Engineer: The target is Thor profilin from a Thorarchaeota archaeon: MSDPVMDAYTQAYNSSGNMVQAFGVISESGQVLWQSNNWDLTADASTLMSAVKSRASSVIQNQVKYSTMRSTPESLVARNVQGSGILILTKIDTTSDRWVVAWADAQAQPDGVYVDVDRAAKTLRGKI

The starting antibody Fv, with heavy chain (HC) and light chain (LC) each numbered sequentially, is: VH: EVTLKESGPALVKPTQTLTLTCTFSGFPLSTSMVAIGWIRQPPGKALEWLANIDSTDKKSYNPSLKNRLTISKDTSKNQVVLTMTNMDPVDTATYYCARVGPLAIGVWGQGTMVTVSS VL: DIQMTQSPSSLSASVGDRVTITCLASEDIEQLLAWYQQKPGKAPKLLIYAASYLQSGVPSRFSGSGSGTDYTLTISSLQPEDFATYYCQQYLVLPLTFGGGTKVEIK

Backbone model:
Amino acid sequence: MSDPVMDAYTQAYNSSGNMVQAFGVISESGQVLWQSNNWDLTADASTLMSAVKSRASSVIQNQVKYSTMRSTPESLVARNVQGSGILILTKIDTTSDRWVVAWADAQAQPDGVYVDVDRAAKTLRGKI
Amino acid sequence: EVTLKESGPALVKPTQTLTLTCTFSGFPLSTSMVAIGWIRQPPGKALEWLANIDSTDKKSYNPSLKNRLTISKDTSKNQVVLTMTNMDPVDTATYYCARVGPLAIGVWGQGTMVTVSS
Amino acid sequence: DIQMTQSPSSLSASVGDRVTITCLASEDIEQLLAWYQQKPGKAPKLLIYAASYLQSGVPSRFSGSGSGTDYTLTISSLQPEDFATYYCQQYLVLPLTFGGGTKVEIK
């Protein structure tokens, strides 16, 4: 029996050519609902959701600063200027308070990896 | 291109401490979501995982060997070091370092053969 | 610890044959399984992860399947470069553990 969030993570990892390297699901209230074994989001989930809601120009996760490249009410894409990676948030469903958060290797193309993450997030509709 | 290369002695006497260095390039460990791991393979036998270290300095060891293993990193030199104490002839193996991704071991070094004998 | 048992330990096959290798886990590993190919004197090379996902650059004649405790690697049409030893590996829990290997030899 498969875990649908693990399946979504694996899909994003594969379609991005292994560029999506960490994955999580958080609520708008800042609760971590799922996180990959290599990424502890518990200290940062509230800050990440605040950054999305405020359309923040930057966000800190695990003491790494990311500058926002794009922000909408349903998404945020940010890149660390020192080359440590790309932070991606996307809303799973307009009727849900649940978001996918992902991290991608700095060598990824931000628009391309956002599409990979968003496509994976949409597979979670009706399953979580 | 991601590469990893093992270095250390080819011959070690019983009871001595083995120190192996993994030098890697093509990615920064300090800011990544991957780990560097060590795996060994005795001649003609299966692979055995030894230890991992990640960017946050989280270390994991094979429980059967944890009293003998120490893993550390120097991110400024792109190096990871494995120390294994009290070597015995049964520890004769090829030792690999590898980049351990979240879903599999994606890139392996070429390996270094370590023989333990008098 | 999760034990991984591969079968067969060796097999002989001809170019063009369909080859099937099985891997049995001692407990449910939730499809968190990888397959590696190793040629003599070389490091292992990742073929498949998450039981069925093909690593980039690996030929499509390789496929993986399975769930629970039972997993299979299939080579649909064996090529000369596929004569090697194959290993499965679980990554659900530490310690990471490997199968004993399956040597695929030319008939």

Every structure and effect on binding here is a computational prediction, not a measurement.

What does LC Glu30Ser, in CDR-L1, do in the first round?

Analyst: Predicted binding is unchanged, so the starting design stays. Neither side chain holds a steady contact with the target, which suggests the negative charge is dispensable.

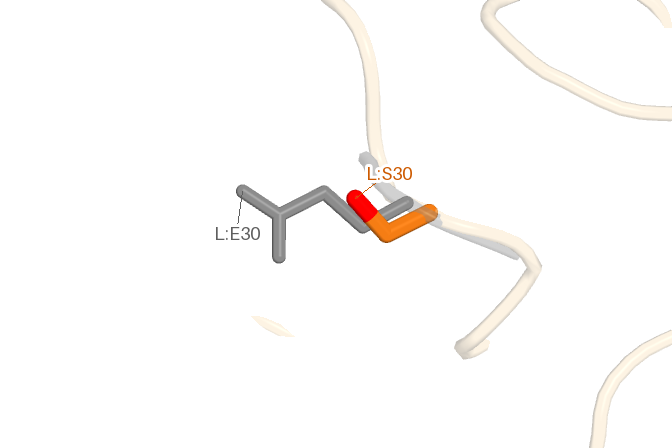
LC Glu30Ser, with the old side chain gray and the new one orange; target residues, blue in close-ups, are too distant to appear here. The close-ups each come from a single predicted structure, whose polar contacts are dashed; only those that persist from model to model count as bonds in the text.

Engineer: What about LC Glu30Ser with HC Pro28Arg, Met33Phe and Ala104Lys?

Analyst: That reduces predicted binding, and the set is dropped. In CDR-H1, Phe33 occupies methionine's patch of target Gln21, Ala22, Trp39 and Trp103, trading a backbone hydrogen bond to target Asn38 for packing. In CDR-H3, Lys104 newly reaches target Tyr13 and Asn18. Contacts with target Ser84 and Gln107 disappear, but no single substitution can be blamed.

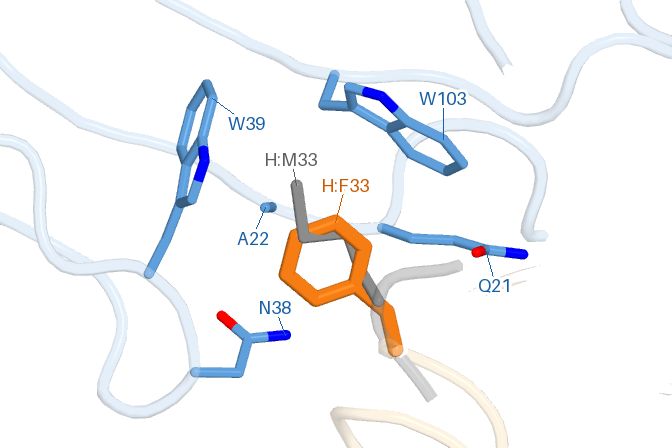
HC Met33Phe among target Gln21, Ala22, Asn38, Trp39 and Trp103.

Engineer: And HC Thr31Ser with LC Gln31Lys, Leu32Glu and Gln55Glu?

Analyst: Predicted binding is greatly reduced. HC Ser31 still rests against target Ser84, but LC Glu55 loses glutamine's hydrogen bond to target Asn18. LC Glu32 also puts a charge near the hydrophobic target Met6. These costs may outweigh a new salt bridge between HC Arg99 and target Asp105.

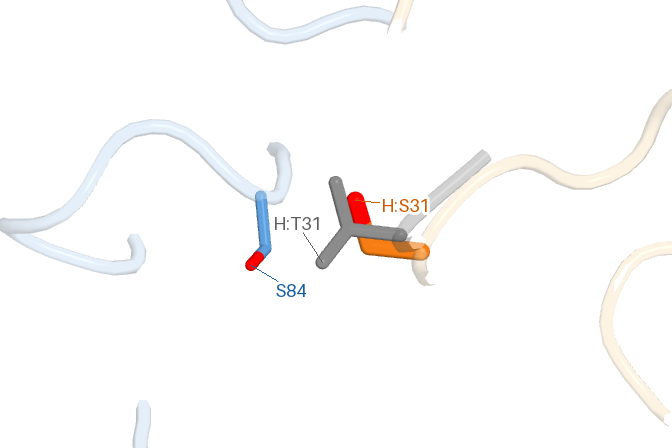
HC Thr31Ser beside target Ser84.

Engineer: How do HC Thr31Ser, Met33Phe and Gly101Glu fare with LC Leu92Gln?

Analyst: They improve predicted binding, giving the best design so far. HC residue 31 moves from target Ser84 to Trp103, while HC Phe33 brings an aromatic ring to target Trp39 and Trp103. In CDR-H3, Glu101 hydrogen-bonds to target Tyr13, where glycine had no side chain to offer. LC Gln92 makes no lasting contact. The HC changes all look plausible, but the credit belongs to the group.

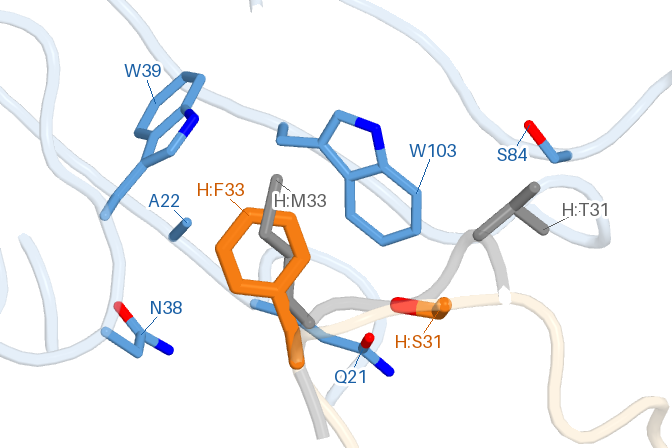
HC Met33Phe and Thr31Ser with target Gln21, Trp39, Ser84 and Trp103.

Engineer: What happens on adding HC Ala104Lys alone?

Analyst: Predicted binding is improved, and the lysine is carried forward. Alanine had no stable contact, whereas lysine lies against target Tyr13 and hydrogen-bonds to target Asn18. Its long hydrocarbon stem and polar tip probably suit that pairing. The same substitution was in the second round's rejected set, so a losing combination can conceal a useful change.

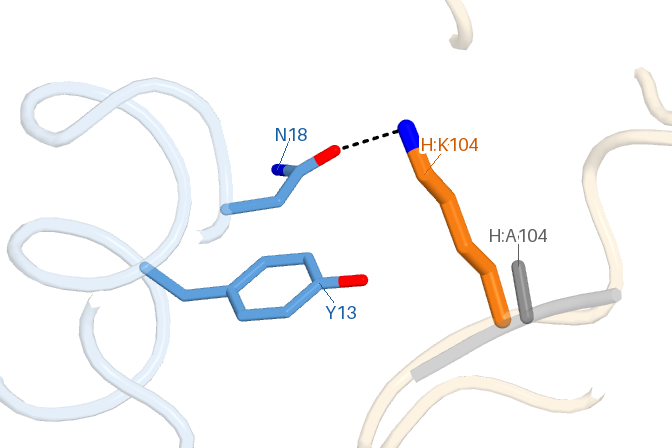
HC Ala104Lys with target Tyr13 and Asn18.

Engineer: Next come HC Ala35Ser and Ser55Ala with LC Glu30Ser and Val93Leu.

Analyst: These leave predicted binding unchanged and are not kept. LC residue 30 only grazes target Met6 in either form, and the others have no consistent target partner before or after.

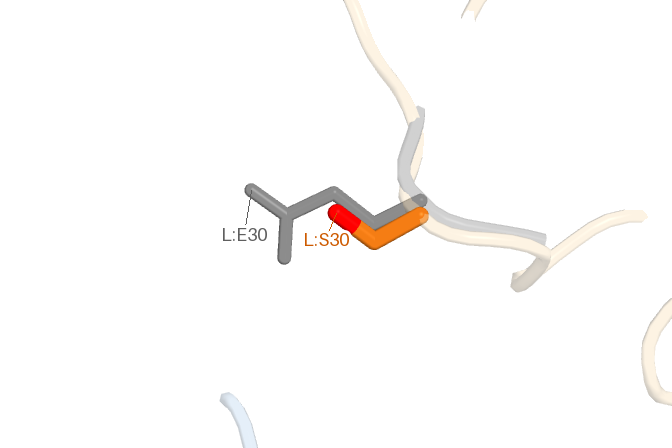
LC Glu30Ser, with no target residue near enough to draw.

Engineer: What about HC Leu103Val and Lys104Phe with LC Gln31Trp and Tyr53Gln?

Analyst: Predicted binding is sharply reduced. No reliable pose emerges, so only the old contacts can be described. HC Leu103 lay against Tyr9, Thr10 and Tyr13 of the target helix, and LC Tyr53 against Thr10. HC Lys104 bonded to target Asn18, and LC Gln31 to the backbone of target Asp3. Disturbing all of these together may remove too much support.

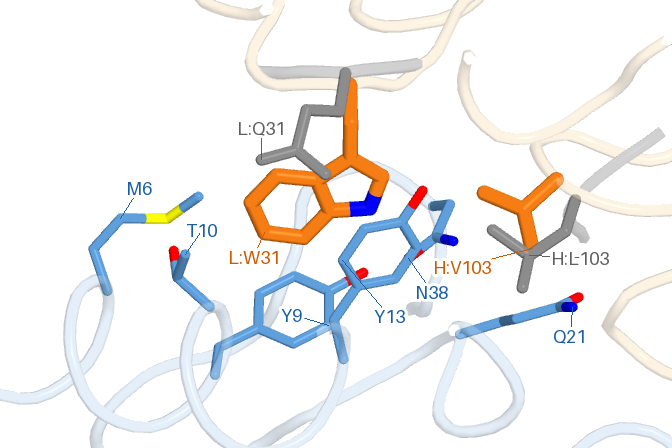
LC Gln31Trp and HC Leu103Val near target Met6, Tyr9, Thr10 and Tyr13, with the old binder laid onto the new pose.

Engineer: And HC Ser31Thr and Glu101Gly with LC Gln31Lys and Gln92Leu?

Analyst: The result is greatly reduced predicted binding. This undoes most of the fourth round. HC Thr31 returns to target Ser84, giving up serine's packing on target Trp103 and its hydrogen bond to Gln21. HC Gly101 loses the bond to target Tyr13, and LC Lys31 the bond to Asp3. Keeping HC Phe33 and Lys104 is apparently not enough.

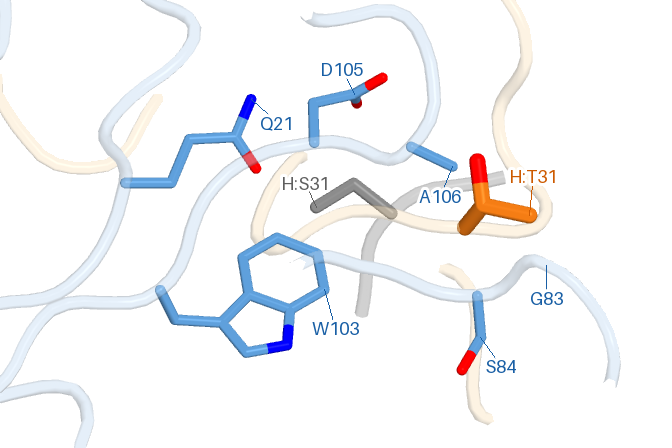
HC Ser31Thr with target Gln21, Ser84 and Trp103.

Engineer: How about HC Ser31Thr, Val34Ser and Leu103Tyr with LC Gln31Ile?

Analyst: Predicted binding is again much reduced. The larger HC Tyr103 reaches target Met6 and hydrogen-bonds to Thr10, but the pose shifts. HC Lys104 comes off target Tyr13, HC Thr31 leaves target Gln21 and Trp103, and LC Ile31 loses glutamine's hold on target Ser2 and Asp3. The local gains may come at the expense of the overall fit.

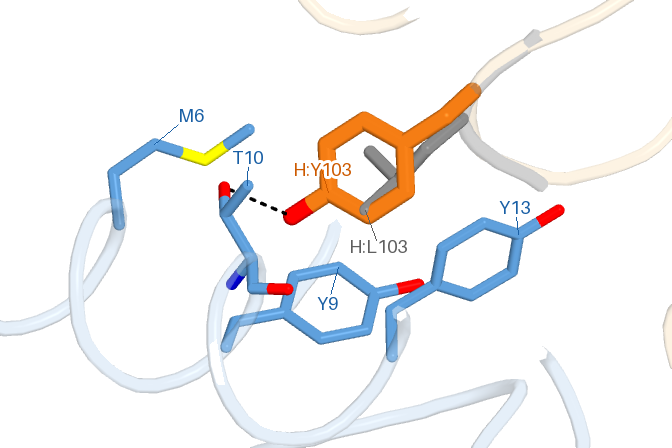
HC Leu103Tyr against target Met6, Tyr9, Thr10 and Tyr13.

Engineer: What follows from HC Ser31Thr and Phe33Arg with LC Gln31Lys and Val93Ile?

Analyst: They reduce predicted binding. HC Arg33 covers much of phenylalanine's patch and bonds to the backbone of target Asn38, though a charged group may suit that largely nonpolar surface less well. HC Thr31 loses the bond to target Gln21 and only brushes Trp103, while HC Lys104 loses its packing on target Tyr13.

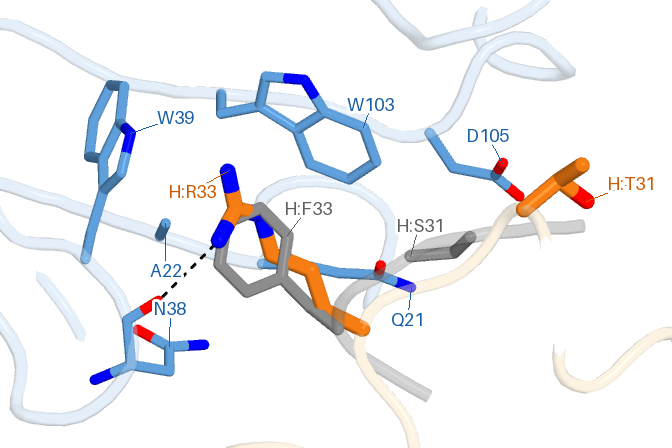
HC Phe33Arg and Ser31Thr with target Gln21, Asn38, Trp39 and Trp103.

Engineer: And HC Ser55Ala, Thr56Ala and Val100Ile with LC Glu30Ser?

Analyst: Predicted binding is unchanged, so the best design so far stands. These CDR-H2 and CDR-H3 positions do not engage the target steadily in either form, and LC residue 30 stays at the fringe of target Met6.

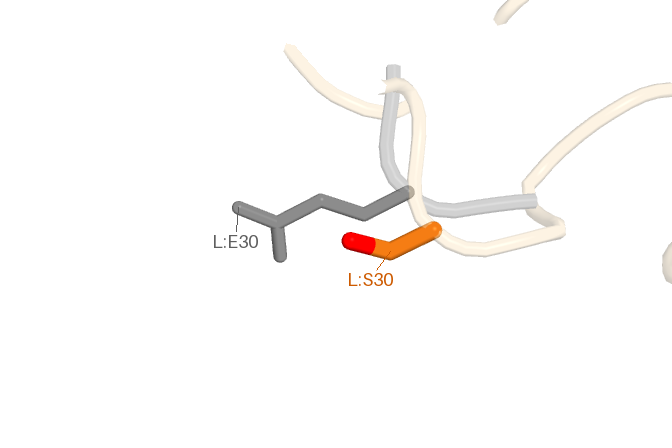
LC Glu30Ser, with no target residue within drawing distance.

Engineer: What about HC Ser31Thr and Phe33Arg with LC Gln31Lys and Tyr91Met?

Analyst: Here predicted binding is reduced. LC Met91 keeps the backbone hydrogen bond to target Asn37, and LC Lys31 gains a salt bridge to target Asp7. However, HC Thr31 loses serine's firm contacts, and arginine again replaces the ring beside the target tryptophans. Both rounds with this HC pair lose ground, which casts suspicion on it without separating its members.

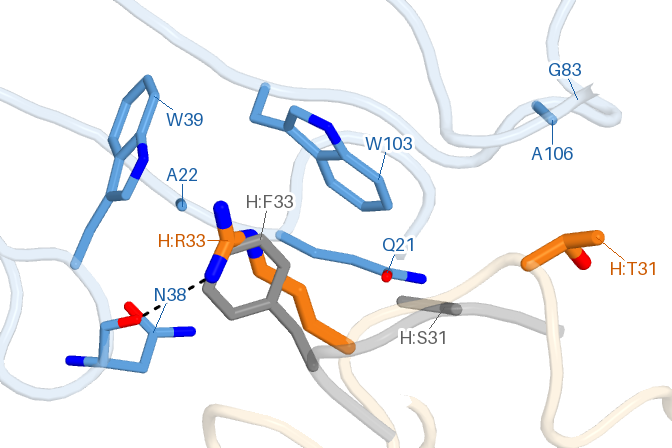
HC Phe33Arg and Ser31Thr near target Gln21, Trp39, Gly83 and Trp103.

Engineer: Next is HC Glu101Met with LC Leu32Val, Tyr49Gln and Tyr53Glu.

Analyst: Predicted binding is reduced by a wide margin. Methionine cannot replace glutamate's hydrogen bond to target Tyr13. In the LC framework, Gln49 keeps the bond to target Asn14 but loses the packing on Tyr13, which HC Lys104 also leaves. LC Glu53 merely skims target Thr10, and LC Val32 no longer reaches Asn37. Uncovering target Tyr13 is a likely contributor.

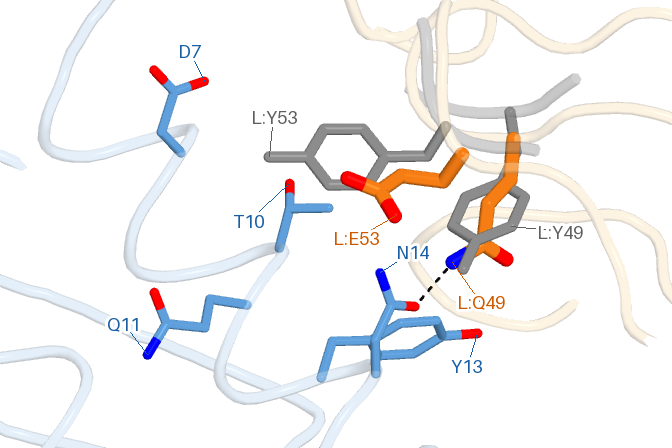
LC Tyr49Gln and Tyr53Glu beside target Thr10, Tyr13 and Asn14.

Engineer: What does LC Gln31Lys do by itself?

Analyst: It leaves predicted binding unchanged, and glutamine stays. Packing on target Ser2 and a bond to the Asp3 backbone give way to a salt bridge with Asp3, apparently an even trade. The earlier losses involving this lysine therefore probably depended on its companions.

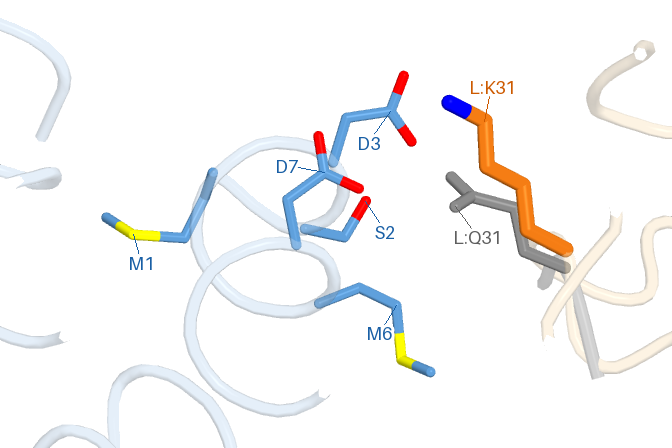
LC Gln31Lys with target Ser2, Asp3 and Asp7.

Engineer: And HC Glu101Met, Pro102Gln and Lys104Ser with LC Leu32Trp?

Analyst: That set greatly reduces predicted binding. HC Gln102 keeps proline's packing and adds hydrogen bonds to target Tyr9, Val20 and Gln21, while LC Trp32 covers more surface than leucine. Yet HC Met101 loses the bond to target Tyr13, and the short HC Ser104 holds neither Tyr13 nor Asn18. The new contacts seem unable to compensate, and removing proline may also loosen the loop.

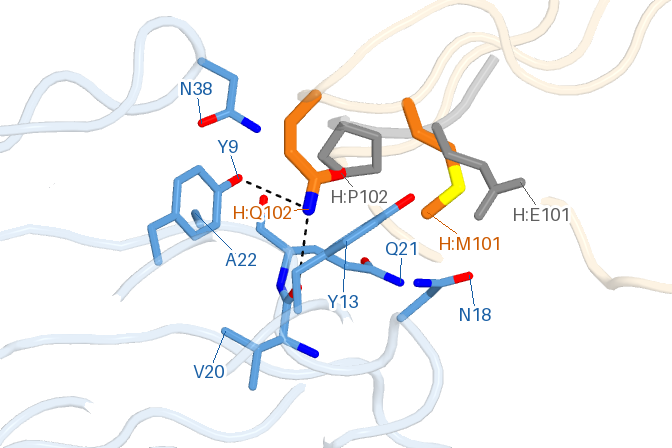
HC Pro102Gln and Glu101Met with target Tyr9, Tyr13, Asn18 and Gln21.

Engineer: How does HC Glu101Asp fare alone?

Analyst: Predicted binding is unchanged, so glutamate is retained. The shorter acid still hydrogen-bonds to target Tyr13, suggesting that the carboxylate matters more than the length. HC Lys104 loses its bond to target Asn18 without an evident penalty, so that bond may not be the lysine's main contribution.

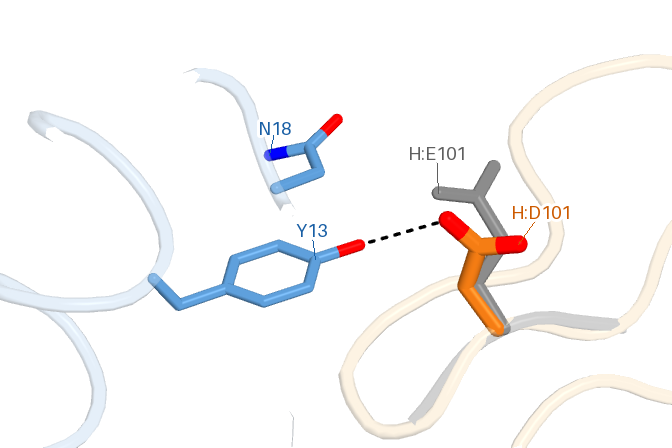
HC Glu101Asp with target Tyr13 and Asn18.

Engineer: What about HC Ser31Gln and Lys104Trp with LC Ala50Glu and Tyr53Thr?

Analyst: Predicted binding is severely reduced, and the pose is too uncertain to assign new contacts. Bulkier residues replace HC Ser31 beside target Trp103 and HC Lys104 beside Tyr13. In CDR-L2, a charge replaces the alanine near target Met6, and the ring against target Thr10 is removed. Crowding and lost packing are both possible causes.

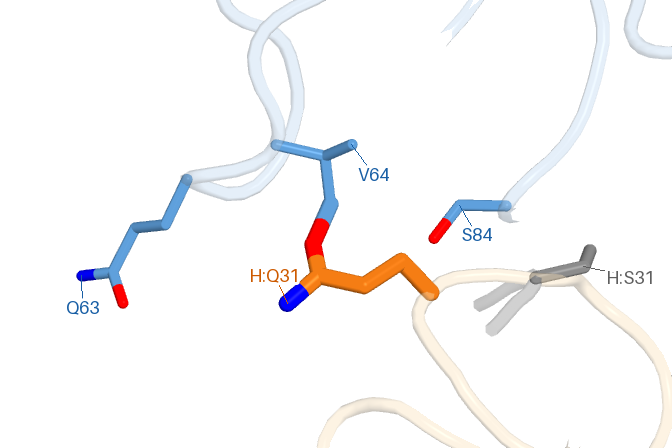
HC Ser31Gln near target Gln63, Val64 and Ser84, with the old binder laid onto the new pose.

Engineer: And HC Pro28Arg with LC Glu30Ser, Tyr91Asn and Val93Leu?

Analyst: Predicted binding is slightly improved, and these substitutions are kept. HC Arg28 and LC Leu93 have no steady partner, LC Ser30 still grazes target Met6, and LC Asn91 preserves the backbone bond to target Asn37. LC Tyr53 gains packing on target Asn14 while LC Leu32 loses it on Asn37. The contacts do not clearly explain the small gain.

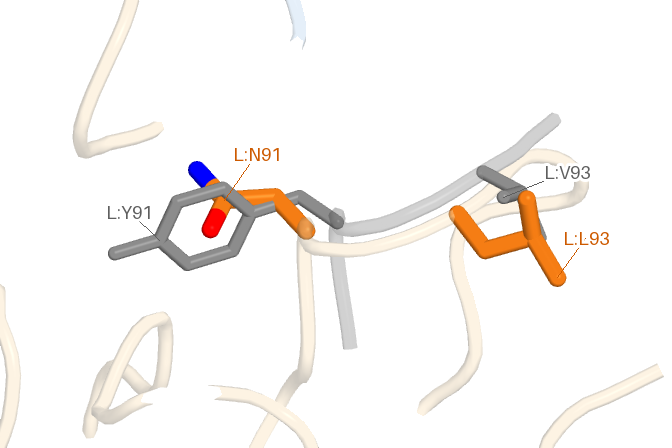
LC Tyr91Asn and Val93Leu, with no target residue close enough to show.

Engineer: Which design is best overall?

Analyst: That last one, whose predicted binding is greatly improved over the start, with a confidently modelled interface. It carries HC Pro28Arg, Thr31Ser, Met33Phe, Gly101Glu and Ala104Lys, plus LC Glu30Ser, Tyr91Asn, Leu92Gln and Val93Leu.

Its sequence is: VH: EVTLKESGPALVKPTQTLTLTCTFSGFRLSSSFVAIGWIRQPPGKALEWLANIDSTDKKSYNPSLKNRLTISKDTSKNQVVLTMTNMDPVDTATYYCARVEPLKIGVWGQGTMVTVSS VL: DIQMTQSPSSLSASVGDRVTITCLASEDISQLLAWYQQKPGKAPKLLIYAASYLQSGVPSRFSGSGSGTDYTLTISSLQPEDFATYYCQQNQLLPLTFGGGTKVEIK

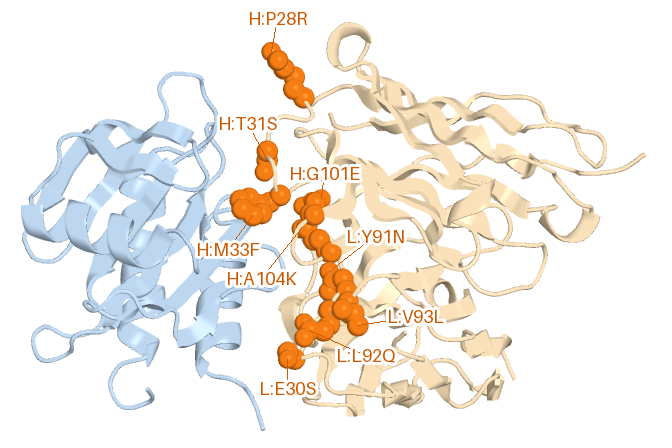
The final complex, with the target pale blue, the binder pale orange and side chains that differ from the start as orange spheres.

Engineer: What does this target want from a binder?

Analyst: The predictions favor surrounding target Tyr13 and covering its helix. That means an acid at HC 101, where glutamate and aspartate both serve, nonpolar packing from HC Pro102 and Leu103, and a long, polar-tipped side chain at HC 104. Lysine there is the only substitution shown to improve predicted binding alone. The rings of LC Tyr49 and Tyr53 extend the cover over target Thr10, Tyr13 and Asn14.

At the patch around target Gln21, Trp39 and Trp103, they favor a small polar serine at HC 31 and an aromatic phenylalanine at HC 33, although that evidence comes from combinations. LC 31 accepts glutamine or lysine near the target's N-terminus, and LC 91 and 92 reach target Asn37 through their backbones.

The predictions disfavor combinations that strip partners from target Tyr13, replace the LC tyrosines, put acids at LC 32 or 50, place large aromatics at HC 103 or 104, or pair HC Thr31 with Arg33. Extra contacts elsewhere do not rescue predicted binding in those sets.